# Interface Chemistry of a Minibinder for an Hpt Domain-Containing Protein

The starting design is a 76-residue, three-helix minibinder that lays its second helix along an Hpt domain-containing protein from Micrococcaceae. All structures and binding effects described here come from computational prediction, not from laboratory measurement.

Target sequence: MNPCDGLVLDIGRIDSLSIELSSRAYAVGILSRFLERLPGRLGSVHGNLREGQSEGALIAILSVATSAAMTGALQLEAQSREVERQIRAGDLAAARVAAGGLDTNAADFAQQARELFGSEATEAQRSAPEQILQAA

Starting design: LRDLRDYIANEYDFEDVLIFIAVGTVRRIREVERLSPDPERVKRAKKELLKIGRNGLKFIEELYKEVQAEKRARQQ

Modelled complex:
């Protein structure tokens, strides 16, 4: 894996989302939702891995990976996919090792997101799925 | 499909799945708009993609209700 290909935050993903949804407020709202839920999701990953609960860990890491992909958290997504791969292989010891970087990746993403979009947090708009479809 | 039911049992993950379906649908529509020069084909494809997206939302919403009903029944 090439570290330069795994950006901490790909601002182009949020910009593309803004254009696709015809709403920067919706795009920032999706980002804010991801940031709010990320600590709990990481806790679930670690808790399930610690307890050897492979199905629960898989569910938790998929939640992290897919939301990271949508919001441009490319390093976090890449690390999450590595954890996912180890869980699917049945190697929970390797999964725990791979999960060791998740908290740093998440913190780095959250800091960059705050620096780039923090002034827009008051303008963020939570969107219902039907409202998103209507933007098309 | 057992994994999907377990995944959406959590309300936050259920809500995220709905968002992912909606965003994914819009992205497919934007891709058709970008790649196709024929506005009538774009209009037809958009209509079909919206239908598929709304059906996906309905499917997930109904599955969530089933999962929650099963949880309530077990608690009784």
């Amino acid at each position: 894996m090439n570290p330069c290909d795994g950006l901490v935050l790909d601002i182009g993903r949020i910009d593309s989302l803004s254009i696709e949804l015809s709403s920067r407020a919706y795009a920032v709202g999706i980002l804010s939702r991801f940031l709010e839920r990320l600590p709990g999701r990481l806790g679930s990953v670690h808790g399930n891995l610690r307890e050897g609960q492979s199905e629960g860990a898989l569910i938790a890491i998929l939640s992290v990976a897919t939301s990271a992909a949508m919001t441009g958290a490319l390093q976090l997504e890449a690390q999450s996919r590595e954890v996912e791969r180890q869980i699917r292989a049945g190697d929970l010891a390797a999964a725990r090792v791979a999960a060791g970087g998740l908290d740093t990746n998440a913190a780095d993403f959250a800091q960059q997101a705050r620096e780039l979009f923090g002034s827009e947090a008051t303008e963020a708009q939570r969107s219902a799925p039907e409202q998103i479809l209507q933007a098309a | 499909l057992r994994d999907l039911r377990d995944y959406i049992a959590n309300e936050y993950d259920f809500e995220d799945v709905l968002i992912f379906i909606a965003v994914g649908t819009v992205r497919r529509i934007r891709e058709v708009e970008r790649l196709s020069p024929d506005p009538e084909r774009v209009k037809r494809a958009k209509k079909e993609l919206l239908k598929i997206g709304r059906n996906g939302l309905k499917f997930i919403e109904e599955l969530y209700k089933e999962v929650q009903a099963e949880k309530r029944a077990r608690q009784q």

At the acidic beginning of helix 2, binder D13, E15 and D16 face target R33, R37 and R41. Further along, binder I19, F20, A22, V23 and V26 cover a nonpolar surface that includes target M70, P129, I132 and L133. Helix 1 rests Y7 against target L62 and S63, while helix 3 runs beside the target's C-terminal residues. Each variant is compared with the parent sequence, the best design available at that point.

## The arginine patch and its surroundings

D13Y, in helix 2, has a neutral influence on predicted binding. The aspartate forms a salt bridge with target R41 and a hydrogen bond with target S63, whereas tyrosine lies against target I59 and S63. The new packing may offset the lost polar contacts, and the parent sequence stays as it is.

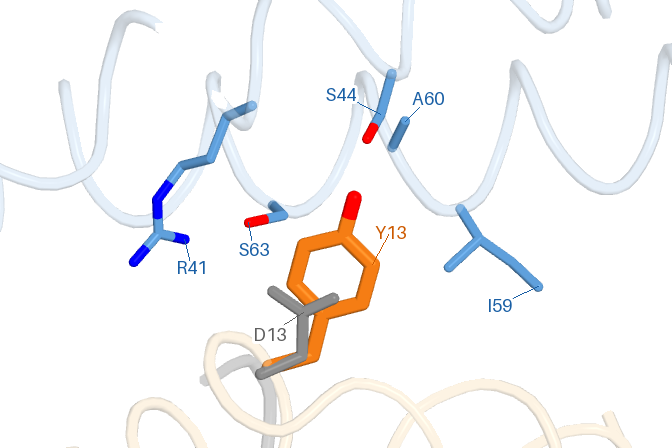
D13Y beside target R41, I59 and S63, with the old side chain in gray, the new one in orange and target residues in blue. Each close-up shows one of several predicted models, with close polar atoms joined by dashes; some don't hold up in repeat predictions, and the text doesn't count them.

D13N can be regarded as a predicted upgrade to binding. Asparagine gives up the aspartate's salt bridge and its bond to target S63, but hydrogen-bonds to target R41. Together with the tyrosine result, this suggests that the position needs no charge and suits a small polar group that still engages the arginine. N13 is carried forward.

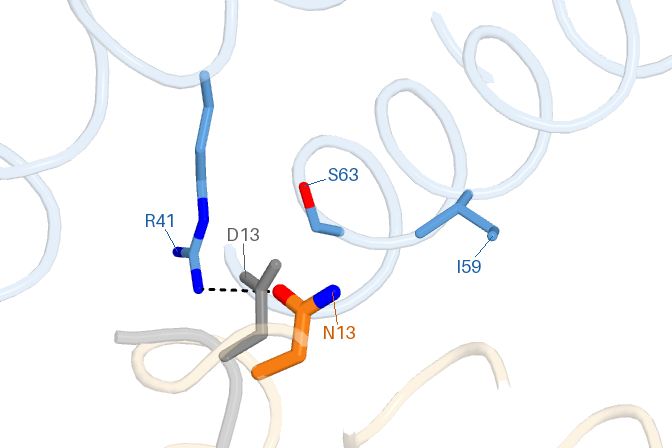
D13N with target R41, I59 and S63.

For the Y7L variant, modelled binding is weaker than that of the parent sequence. The helix 1 tyrosine contacts target L62 and S63 and hydrogen-bonds to target T66, while leucine only grazes target I59. Binder N13 also loses its bond to target R41. Leucine, shorter and without a hydroxyl, probably cannot span the same surface, so Y7 stays.

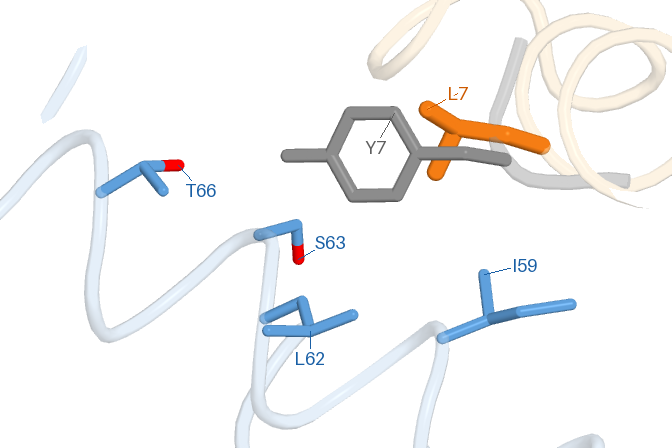
Y7L with target I59, L62, S63 and T66.

I19E is computed to have little influence on binding. Isoleucine sits among target I30, R33, P129 and I132. Glutamate keeps the I30 contact, pairs with R33, and both touches and hydrogen-bonds to target Y26. Elsewhere, binder E15 gains a salt bridge to target R126, while binder R30 loses its bond to the backbone of target A135. Gains and losses appear to balance, and I19 remains.

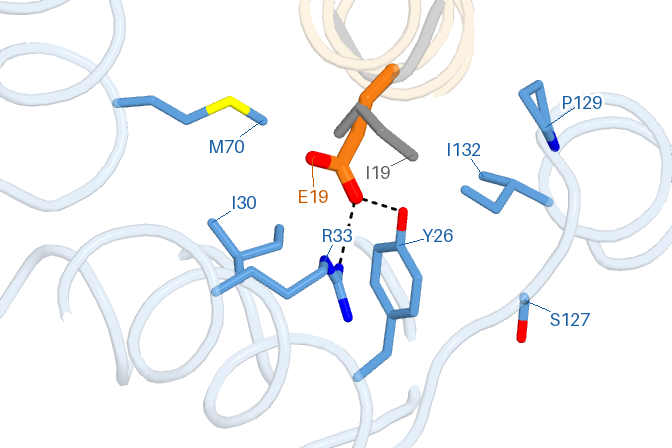
I19E among target Y26, I30, R33, P129 and I132.

## Along helix 2 to the target's C-terminus

Y12W, D16L, T25I and R54W together amount to a large predicted downgrade. In the parent sequence, Y12 contacts target R37 and R41, T25 rests on target L133, and D16 and R54 form salt bridges with target R41 and E130, respectively. The variant cannot be placed reliably on the target and is set aside. Removing those charge pairs is a plausible cause, but no single replacement can be blamed.

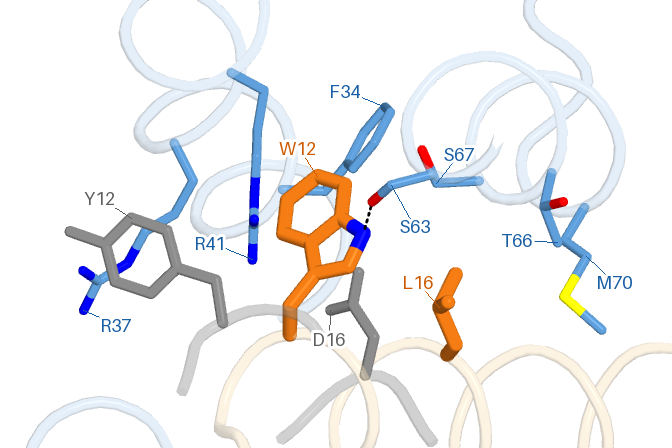
Y12W and D16L near target R37, R41, S63 and M70.

The F20N variant is expected to bind on a par with the parent sequence. Phenylalanine covers target T66 and M70, and the smaller asparagine retains only M70. The aromatic ring thus seems dispensable, although the parent sequence keeps it.

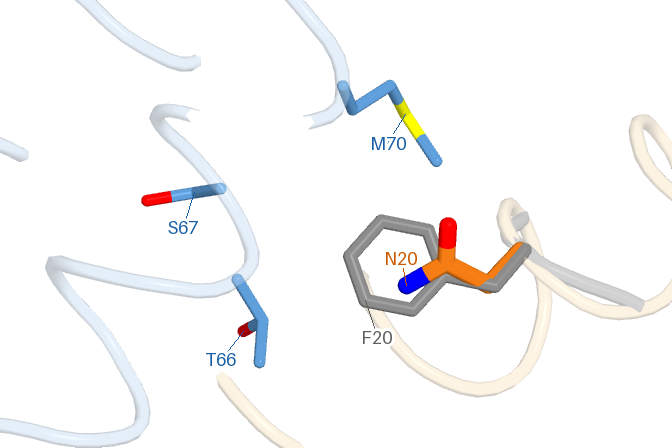
F20N with target T66, S67 and M70.

E15Q neither favors nor disfavors predicted binding and is not adopted. A salt bridge to target R37 becomes a hydrogen bond to the same residue. A neutral polar partner of similar length apparently serves this arginine about as well.

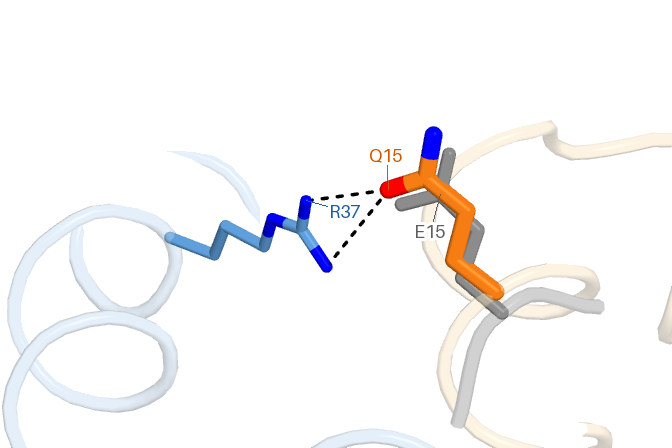
E15Q beside target R37.

I19M counts as a downgrade in modelled binding. Methionine keeps target P129 and I132 but exchanges target I30 and R33 for M70. The bond from binder N13 to target R41 also disappears, among other shifts. Since glutamate is tolerated here, hydrophobicity alone cannot explain the result. Losing the I30 contact or the N13 bond, which isoleucine and glutamate both preserve, is a likelier reason. I19 stays.

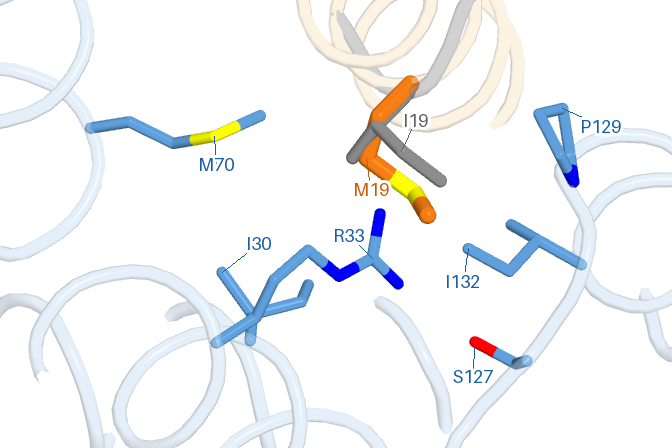
I19M among target I30, R33, M70, P129 and I132.

For the variant combining Y12A, V26L, R27E and L57K, predicted binding is far weaker than that of the parent sequence. The original residues contact target R37 (from Y12), L21, I132 and L133 (from V26), E20 (from R27) and P129 (from L57). No dependable arrangement emerges for the variant, which is dropped. R27E would turn a salt bridge with target E20 into a repulsion, although its share of the loss is not isolated.

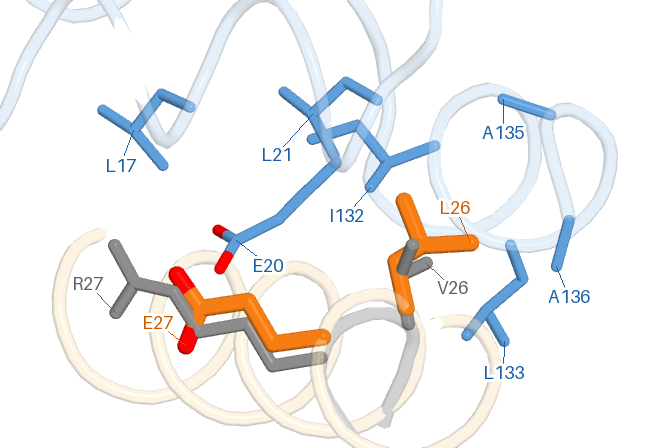
V26L and R27E laid onto the parent sequence's pose, near target E20, L21, I132 and L133.

K46Y, in helix 3, is predicted to disfavor binding strongly. Lysine lies against the target's terminal A136 and donates a hydrogen bond to its backbone. With tyrosine, the binder's position on the target becomes uncertain. A rigid ring may fit poorly where a flexible, positive side chain sits, though these contacts alone hardly explain so large an effect. K46 is retained.

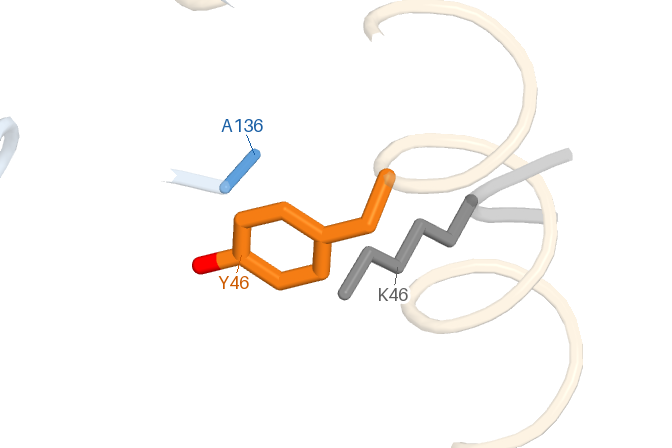
K46Y laid onto the parent sequence's pose, beside target A136.

## Charged and nonpolar faces of helices 2 and 3

Y12D represents a computed upgrade to binding. Tyrosine leans on target R37 and has a backbone hydrogen bond with target R41. Aspartate keeps the R37 contact, adds a salt bridge to it, and makes a backbone hydrogen bond with target R33. Binder D16 also gains a salt bridge to R33, while binder I19 leaves target P129 and I132. Better charge matching with the arginines probably outweighs that lost packing, and D12 joins the parent sequence.

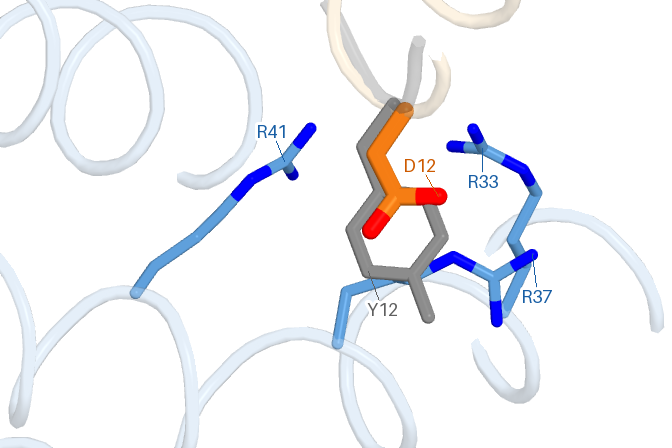
Y12D with target R33, R37 and R41.

Binding of the E15R variant is modelled as comparable to that of the parent sequence. Glutamate now pairs with target R33 and R37, whereas arginine only brushes R33. Binder D16 gains a hydrogen bond to target S67, which may compensate. As with E15Q, the charge at this position seems to matter little, and E15 stays.

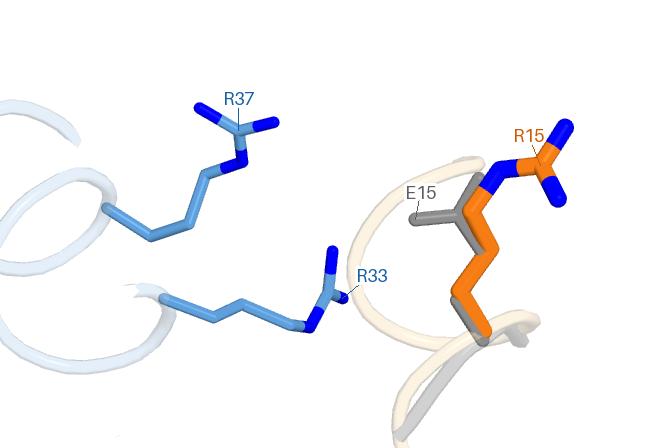
E15R beside target R33 and R37.

V26I has a neutral influence on expected binding. Valine already touches target L21, I132, L133 and A136, and the larger isoleucine also reaches target E20 and A135. The wider contact brings no evident benefit, perhaps because valine fills the site adequately. Binder V26 remains.

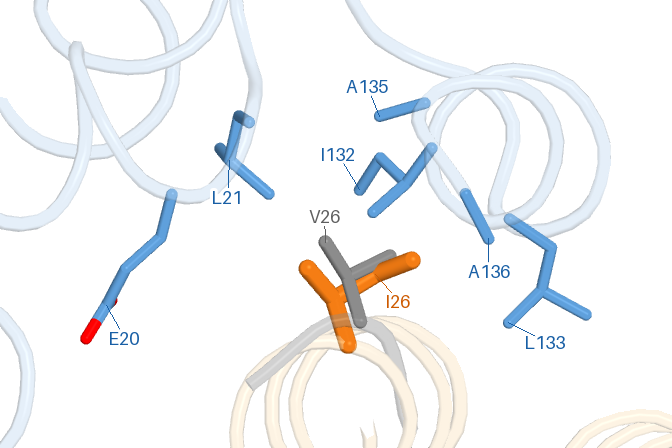
V26I among target E20, L21, I132, L133, A135 and A136.

L57I is best read as neutral for predicted binding. Leucine rests on target P129, while its isomer makes only glancing contact with target P129 and L133. Close packing here appears to contribute little, and the parent sequence is unchanged.

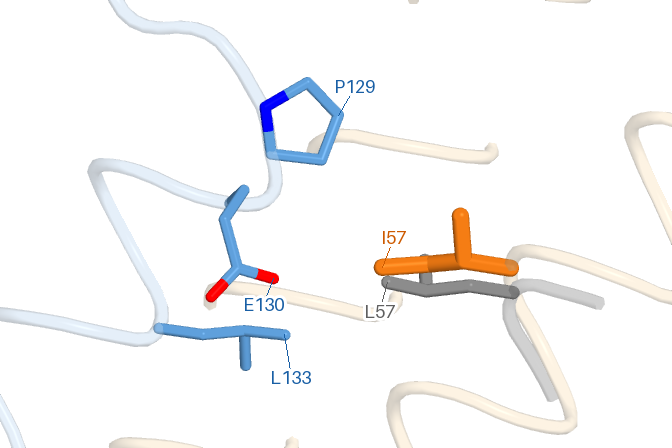
L57I near target P129, E130 and L133.

## The flanking helices

The variant carrying D3F, D6L, P39K and G56S has stronger predicted binding than the parent sequence. D3 has no stable partner, whereas F3 settles onto target L58, I59 and L62. D6 holds a negative charge near target E55, whereas L6 lies against that residue without repulsion. Binder I19 regains target P129 and I132 and leaves target R33. Positions 39 and 56 make no lasting target contact before or after. The helix 1 changes offer the most direct explanation, but the gain belongs to the set, and all four replacements are carried forward.

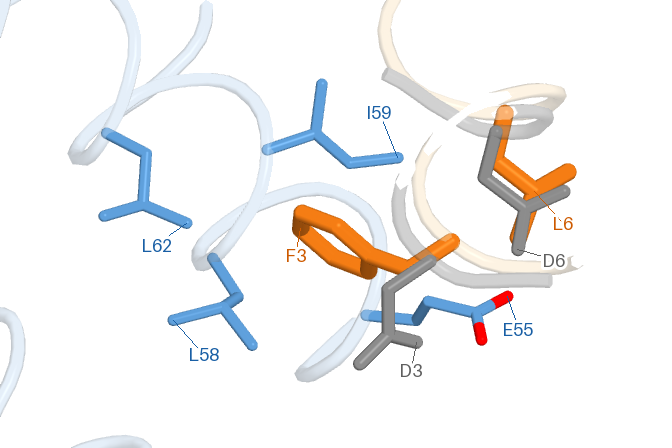
D3F and D6L with target E55, L58, I59 and L62.

F3Y, D16Q, I29M and R54V jointly disfavor modelled binding by a wide margin. Y3 keeps only target L58 from the phenylalanine's patch. Q16 trades salt bridges with target R33 and R41 for contacts with target S63, T66 and S67, and binder D12 and N13 lose their hydrogen bonds to the arginines. M29 scarcely reaches target A136, on which I29 rests, and V54 cannot form the salt bridge to target E130. Several regions seem to loosen at once, so the cause cannot be assigned to one. None of these replacements is kept.

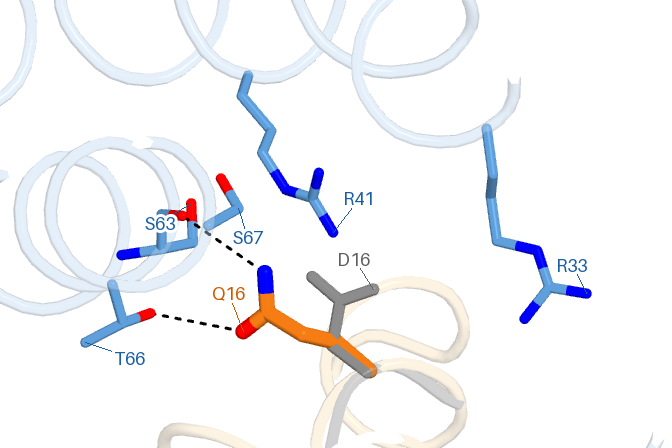
D16Q among target R33, R41, S63, T66 and S67.

R54K can be considered neutral for computed binding. Arginine pairs with target E130, while lysine merely skims target L133, and binder E61 ends up near the like charge of E130. Binder D16 gains a salt bridge to target R37 as binder D12 and E15 lose bonds to target R33. The E130 pairing therefore seems dispensable, at least while the position stays positive. R54 is retained.

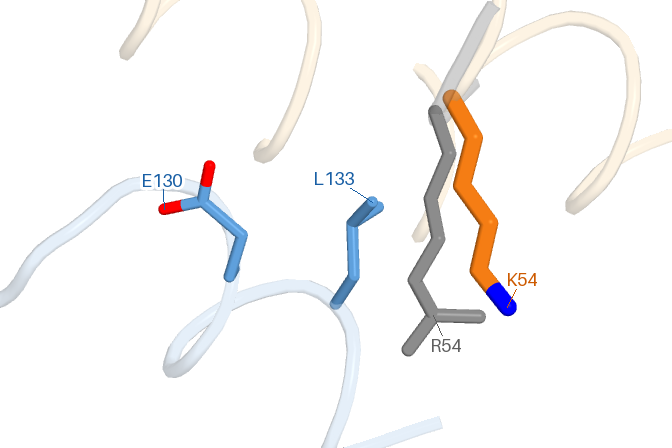
R54K beside target E130 and L133.

## What the target asks of a binder

The best design overall carries D3F, D6L, Y12D, D13N, P39K and G56S. Its predicted binding is far stronger than that of the starting design, and its interface is modelled with confidence.

Final design: LRFLRLYIANEDNFEDVLIFIAVGTVRRIREVERLSPDKERVKRAKKELLKIGRNSLKFIEELYKEVQAEKRARQQ

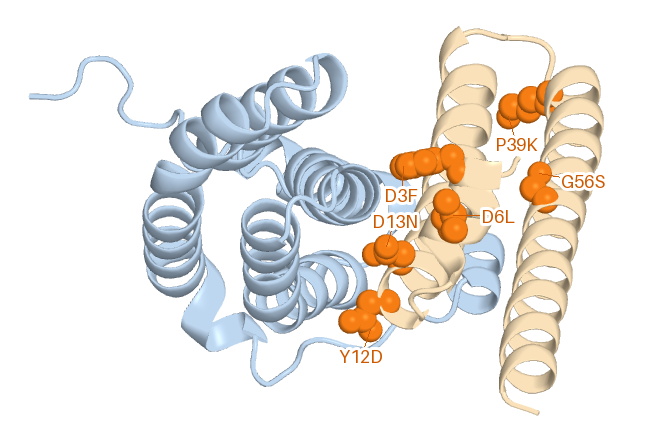
The whole final complex, with the target in pale blue, the binder in pale orange and side chains that differ from the start as orange spheres.

Opposite target R33, R37 and R41, the predictions favor short acidic and polar side chains: aspartate at binder position 12 and asparagine at 13, alongside the retained D16. On helix 1 they favor tyrosine over leucine at 7 and, as part of a combined change, nonpolar F3 and L6 facing target E55, L58, I59 and L62. Binder I19, A22, V23 and V26 supply the nonpolar center, while R27 and R30 engage target E20, and K46 holds target A136. Binder positions 15, 20, 26, 54 and 57 tolerate the single replacements tried, without predicted gain.

The predictions argue against leucine at 7, methionine at 19 and especially tyrosine at 46. They also suggest caution in removing the charge of binder D16 or reversing that of R27, although this evidence comes only from variants with several replacements.